Side-chain changes in a minibinder against response regulator SaeR

The target was the response regulator SaeR from Nitrososphaeria, or possibly one domain of it. Its binding site consisted of a helical surface and adjoining loops, with acidic residues beside a largely nonpolar stretch.

Target sequence: MLTESTVDNKHSIILVEDDIDVSNILAGHFNLAKFKVYKTASAIECLAKLKELNNRVDIILINGTIAADRGPMLIVNIRKLNLDVKIFALAENENSKTRVLDYGADEFAVKPISPTTVVEKISMLLMKKPVESQIK

Starting 65-residue minibinder: EEEAIREQYRIWKSTLASVTRKARAGLLTEAQARWRFDLLDTRGILIIQAWNEYVARERRRLGLN

Predicted starting complex, target first:
């Protein structure tokens, strides 16, 4: 009945998070949701990981709360590569929302947000648009 | 599947210890500490739930209700 495919990851995600505790906890949430998780601590490391993976990544989660202001620049650099990878930005406030979305993020959320909600939003972003999204 | 859940528990414990150490040392703001503990709380609940579901499925498969 159960097959080896039940241990296969459905999707791949790069986490961009410089706090190792947050990175480990978020990775755990995605692992239980059957994601293959690649942890990176900087924009430069994220771009290097993309290259190592031949750009075959389903989504990038960027902690856009930025003492370093690195999140928006990372998005620009990813889109300059003509990559259509999904990008989820997680920020401390809404100040950068319009800019982040204009630069190419597919979704923007503000902390605090439950990690379960983050995983749900990412899962929905990676699925085909449900018919209910056509309520016009 | 069992091994993956056990590994997630080990990581969770290690992370809890690290966050606690940083909070006691004054290395986190109140907001930072609160959010990290919220993440840990939610993660812990989900790990326990995954473990309980795994055990329940194995009991049913083995007829050990």

All structures and effects on binding were computed, and none was measured. In the starting model, the binder's first helix gathered Thr15, Ser18, Val19 and Lys22 around target Asp21. Its second helix set Trp35 against target Val22, Leu90, Lys111 and Pro112, paired Arg36 with target Asp19, and continued across target Ile25, Gly28, His29, Leu32 and Pro115. Each round changed the best binder so far, called the parent.

Round 1 introduced Val19Arg + Trp35Tyr + Leu46Tyr, and predicted binding was weaker. In the parent, Val19 lay against target Asp21, Trp35 occupied the patch around target Val22, and Leu46 met target Leu32. The variant could not be placed reliably, so its contacts were unknown and no single change could be blamed.

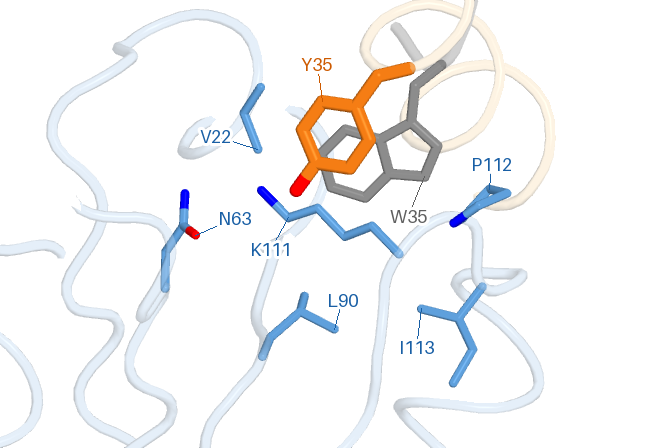
Trp35Tyr laid onto the parent's pose near target Val22, Leu90 and Pro112, with the old side chain gray, the new one orange and target residues blue. Here and below, any dashes link polar atoms that lie close in one sampled model; the discussion ignores those that don't recur across predictions.

In round 2, Ile11Phe + Arg43Met + Arg61His gave a better predicted binder, which became the parent. Arg43, in the second helix, had touched target Gly28 and His29 and hydrogen-bonded to the Gly28 backbone. Methionine gave up that bond but kept both neighbors and reached target Ile25, suggesting that a flexible nonpolar chain suited this surface. Neither Phe11 nor His61 made lasting contact, although their contributions could not be excluded.

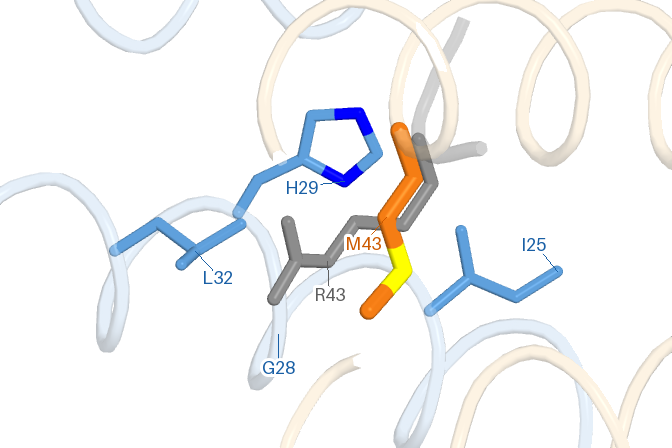
Arg43Met beside target Ile25, Gly28, His29 and Leu32.

Ser18Asn + Val19Lys + Trp35Glu, in round 3, made predicted affinity far lower. Ser18 had hydrogen-bonded to target Asp21, with Val19 alongside, while Trp35 rested on target Val22 and Lys111. No dependable model of the complex emerged, but replacing a large aromatic ring with a carboxylate plausibly sacrificed nonpolar packing.

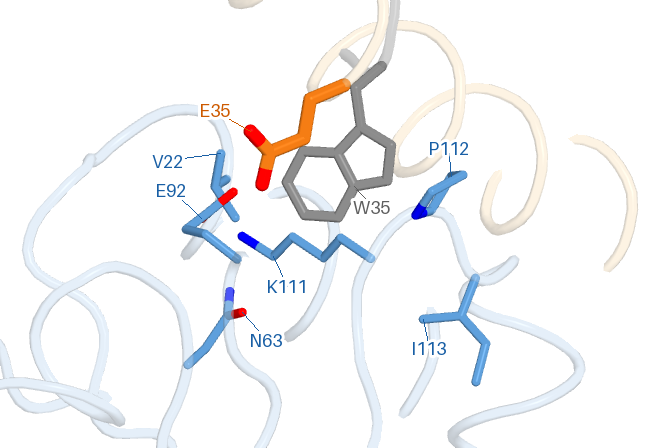
Trp35Glu laid onto the parent's pose near target Val22, Glu92 and Lys111.

Round 4 tested Gln8Tyr + Val19Ala + Leu40Gln, and computed binding went down. The original residues had contacted target Asn31 and Leu32, Asp21, and Ile25, respectively. A polar glutamine may have been a poorer partner for Ile25 than leucine, though the variant's position was too uncertain to confirm this.

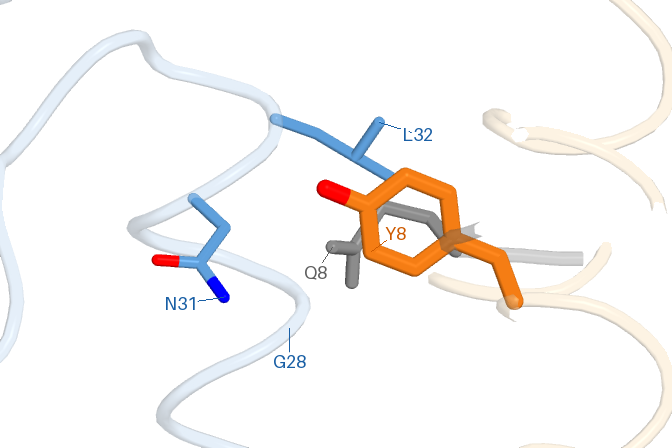
Gln8Tyr near target Gly28, Asn31 and Leu32.

With Glu1Asp + Gln8Tyr + Met43Ile in round 5, predicted binding was reduced. Glu1 had no stable contact, whereas Gln8 lay by target Asn31 and Leu32, and Met43 spanned target Ile25, Gly28 and His29. A bulky tyrosine or a branched isoleucine might have fitted poorly, but there was no reliable structure to distinguish these possibilities.

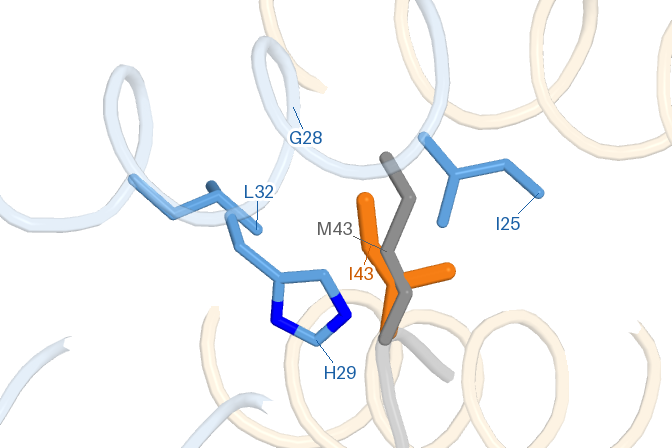
Met43Ile beside target Ile25, Gly28, His29 and Leu32.

Round 6 combined Phe11Ile + Phe37Leu + Thr42Arg, and predicted binding was much stronger. The restored Ile11 contacted target Asn24, while position 37 remained off the interface. Arg42 kept threonine's contacts with target His29 and Pro115 and reached far enough to hydrogen-bond to Thr116. Binder Trp35 also regained a contact with target Pro112 that it had lost in round 2. The gain could not be assigned to one change, and all three were carried forward.

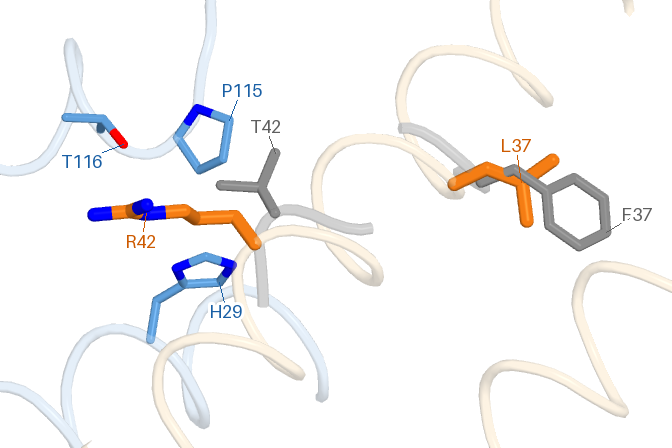
Thr42Arg and Phe37Leu, with target His29, Pro115 and Thr116.

Arg36Ala alone, in round 7, produced a far poorer predicted binder. Arginine had formed a salt bridge with target Asp19 and leaned against Val22, whereas alanine only grazed target Ile25. Binder Trp35 also lost target Val22 and Pro112. Binder Lys22 picked up a salt bridge to Asp19 without making up the loss, which suggested that Arg36 supported local packing as well as supplying charge.

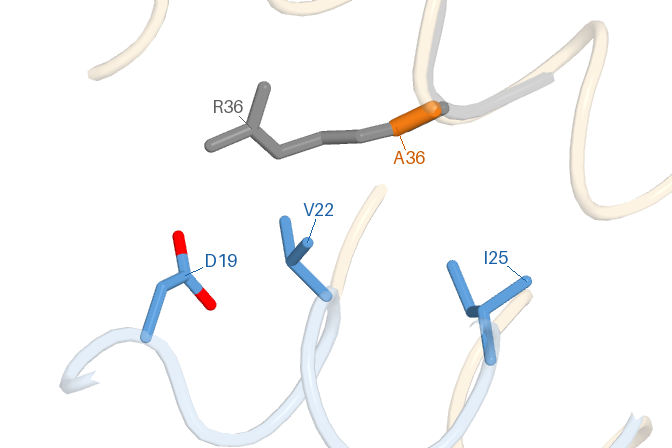
Arg36Ala near target Asp19, Val22 and Ile25.

In round 8, Ser14Ala left predicted binding essentially unchanged and was not retained. Neither side chain at this first-helix position made consistent contact with the target, so the hydroxyl appeared dispensable.

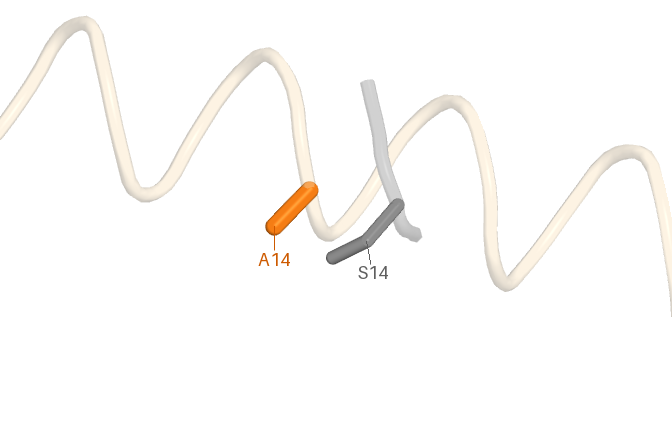
Ser14Ala, with no target residue close enough to be drawn.

Round 9 brought Lys22Arg + Arg36Leu + Leu40Lys, and computed binding fell sharply. Leu36 touched target Asp21 and Val22 but could not pair with Asp19, although binder Arg22 bridged both aspartates. Lys40 kept little of leucine's contact with target Ile25. Farther along the helix, Arg42 lost target His29 and Thr116, and Leu46 lost target Leu32. Exchanging the charged and nonpolar roles of positions 36 and 40 may have unseated the second helix.

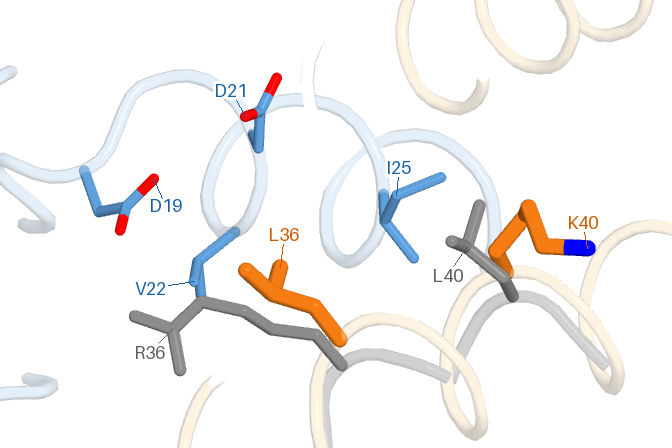
Arg36Leu and Leu40Lys near target Asp19, Asp21, Val22 and Ile25.

For Ile11Pro + Val19Ile + Met43Ile in round 10, predicted affinity was much lower. The parent's residues had met target Asn24, Asp21 and the surface around Gly28, respectively, and their replacements could not be located with confidence. Proline, which lacks the backbone hydrogen used in helical bonding, may have disrupted the first helix. Met43Ile had now appeared in two losing variants, but never alone.

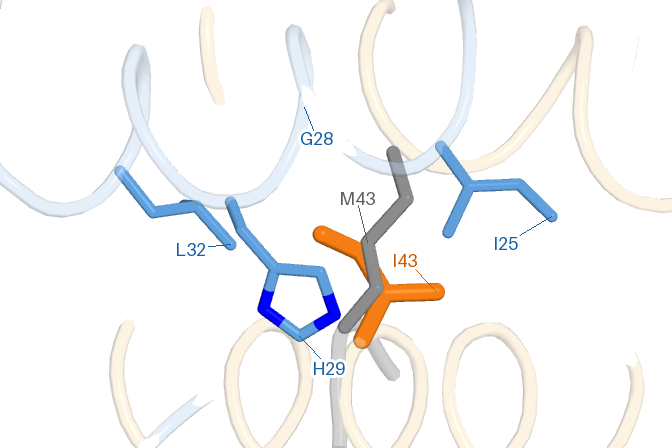
Met43Ile with target Ile25, Gly28, His29 and Leu32.

Round 11 tested Arg42Ile, and predicted affinity stayed about the same, so the parent kept arginine. Isoleucine preserved the contacts with target His29 and Pro115 without the hydrogen bond to Thr116. That bond therefore seemed to contribute little and was unlikely to explain the gain in round 6.

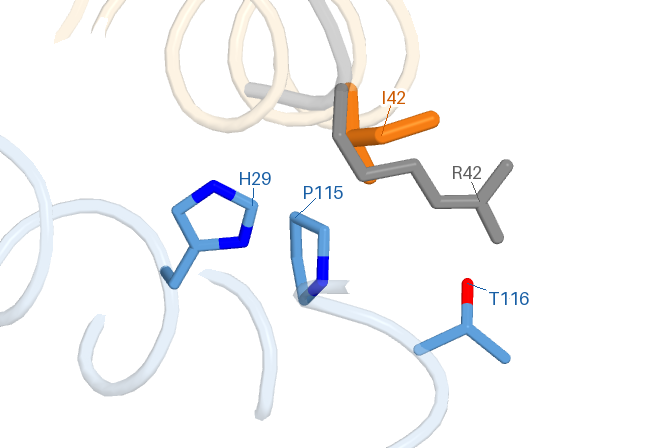
Arg42Ile beside target His29, Pro115 and Thr116.

Leu46Pro, in round 12, greatly reduced predicted binding. Leucine had contacted target His29 and Leu32, and proline retained only Leu32. One turn away, binder Arg42 lost target His29 and Thr116, consistent with proline distorting the second helix as well as offering less nonpolar surface.

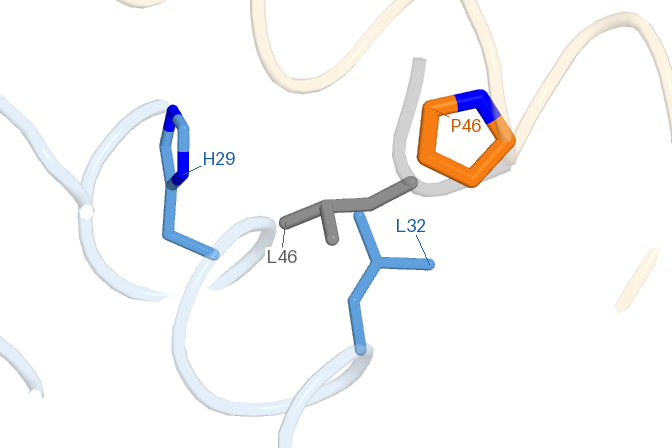
Leu46Pro beside target His29 and Leu32.

In round 13, Lys22Arg made no appreciable difference to computed binding and was not adopted. Lysine formed a salt bridge with target Asp21, while arginine reached both Asp19 and Asp21. Elsewhere, binder Arg42 lost its bond to target Thr116. Either positive side chain appeared adequate, which pointed to positions 36 and 40 as the likelier causes of the loss in round 9.

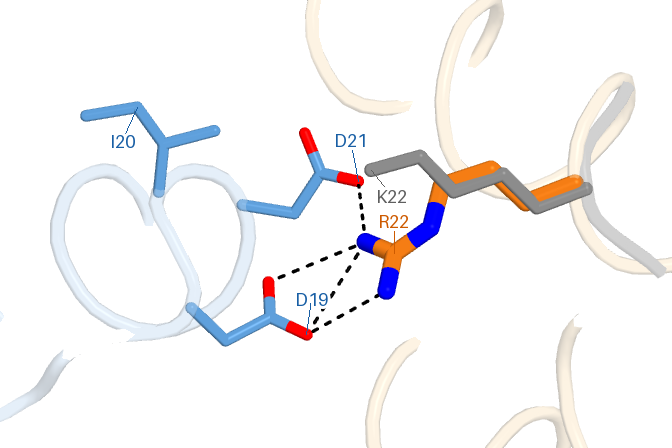
Lys22Arg near target Asp19, Ile20 and Asp21.

Round 14 introduced Gln8Ser + Thr15Tyr + Ile47Met, and predicted binding was far weaker. Gln8 and Ile47 had both touched target Leu32, while Thr15 sat against target Asp21 and Ile25. Tyrosine may have been too large for threonine's place, but without a trustworthy arrangement of the complex the cause remained unresolved.

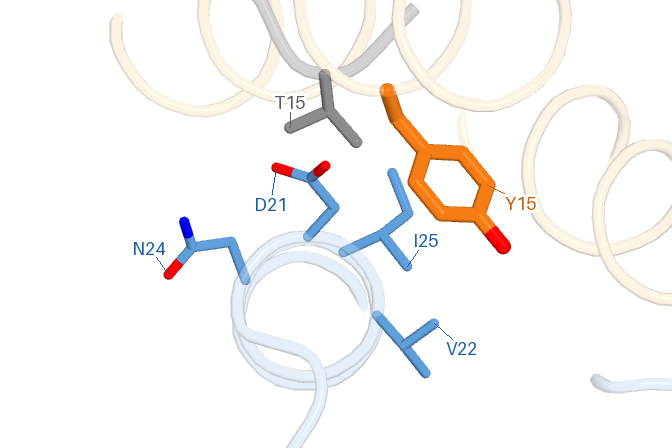
Thr15Tyr near target Asp21, Val22, Asn24 and Ile25.

Leu39Ile + Leu46Thr + Ile47Trp gave a much poorer predicted binder in round 15. Ile39 kept target Ile25 and Pro115 and a backbone hydrogen bond to His29, but lost Leu26. Thr46 no longer reached target His29, and Trp47 only brushed Leu32. Binder Trp35 also lost target Leu90 and a hydrogen bond to the Ile113 backbone. Together, the new shapes seemed to fit this largely nonpolar surface less closely.

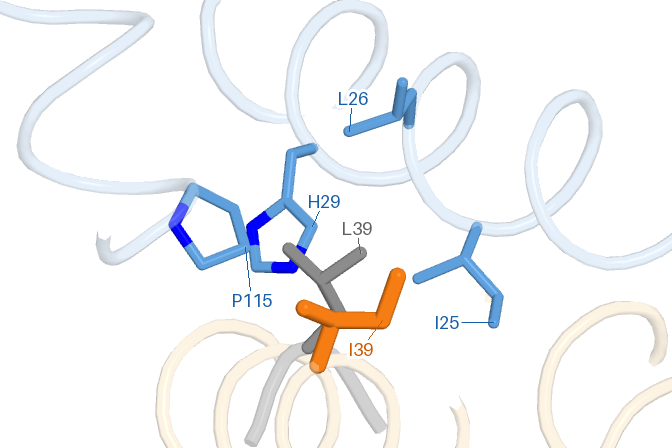
Leu39Ile among target Ile25, Leu26, His29 and Pro115.

In round 16, Arg36Ala + Met43Glu + Ile45Ala lowered predicted affinity. Alanine again removed the salt bridge from position 36 to target Asp19. Glu43 traded target Ile25 for Leu32, position 45 stayed out of contact, and binder Gln8 gained a hydrogen bond to the target's Gly28 backbone. The loss was smaller than with Arg36Ala alone, so the other changes may have partly compensated.

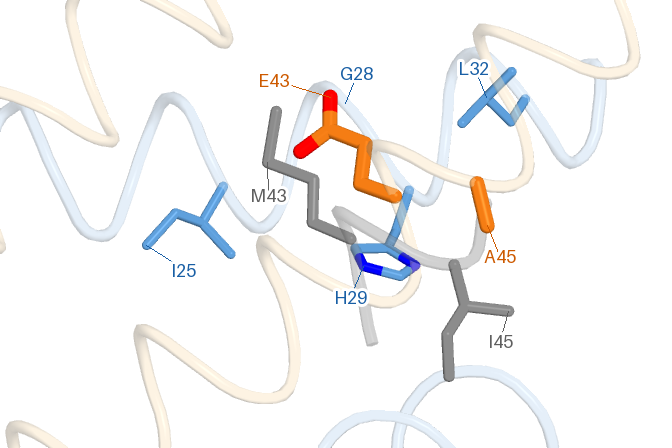
Met43Glu and Ile45Ala, with target Ile25, Gly28, His29 and Leu32.

Round 17 tested Leu39Gly, and predicted binding was greatly improved, making this variant the parent. Glycine kept the backbone hydrogen bond to target His29 but gave up leucine's contacts with Ile25, Leu26 and Pro115. Binder Trp35 took over those same residues, leaving target Leu90, Lys111 and Pro112. Although glycine usually destabilizes helices, here it apparently opened room for the tryptophan ring that leucine or isoleucine would have occupied.

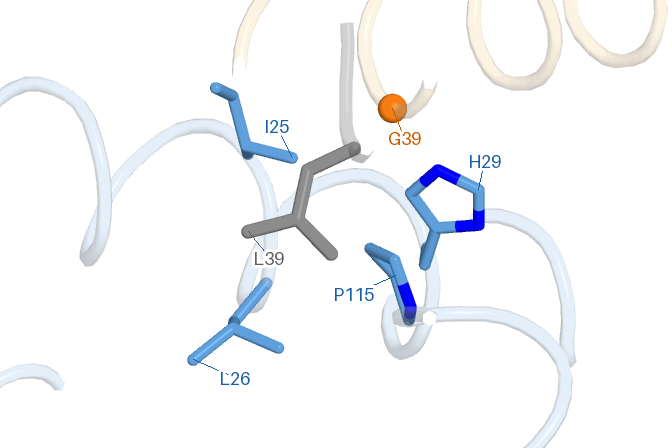
Leu39Gly among target Ile25, Leu26, His29 and Pro115.

With Glu1Ser in round 18, computed binding held about level, and the parent was kept. The binder's terminal residue exchanged a marginal contact with target Lys34 for an equally faint one with Leu2, suggesting little role at the interface.

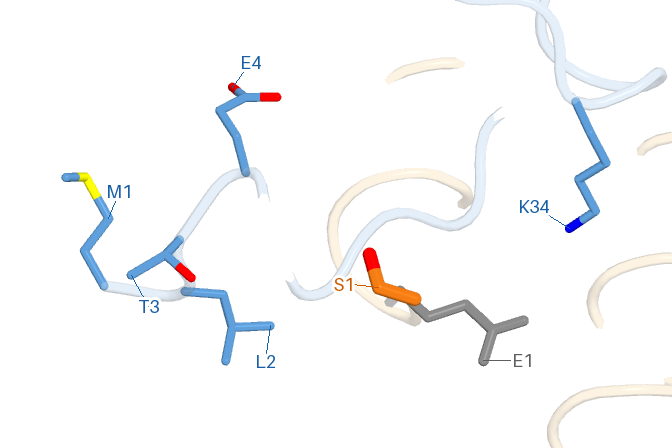
Glu1Ser near target Met1, Leu2, Thr3, Glu4 and Lys34.

The best design came from round 17 and was a far better predicted binder than the start, with a confidently modelled interface. It carried Phe37Leu + Leu39Gly + Thr42Arg + Arg43Met + Arg61His.

Final sequence: EEEAIREQYRIWKSTLASVTRKARAGLLTEAQARWRLDGLDRMGILIIQAWNEYVARERRHLGLN

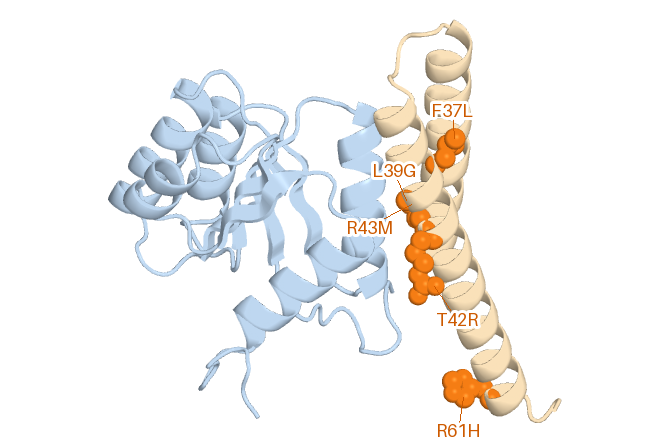
The final complex, with the target pale blue, the binder pale orange and side chains that differ from the start shown as orange spheres.

Overall, the predictions favored a binder with tryptophan at position 35 and glycine one turn away at 39, letting the ring lie against target Val22, Ile25, Leu26 and Pro115 and hydrogen-bond to the Ile113 backbone. They also favored Arg36 opposite target Asp19. The rest of that helical face was mostly nonpolar, with Leu40 at target Ile25, Met43 over Gly28, and Leu46 and Ile47 at Leu32, although support for these choices came mainly from combined changes. Position 42 accepted arginine or isoleucine against target His29. On the first helix, compact residues at 15, 18 and 19 surrounded target Asp21, and either lysine or arginine served at 22. The predictions argued against removing Arg36 or putting proline in the contact helices and, less directly, against replacing Trp35, making position 40 polar or adding large rings at 8, 15 or 47.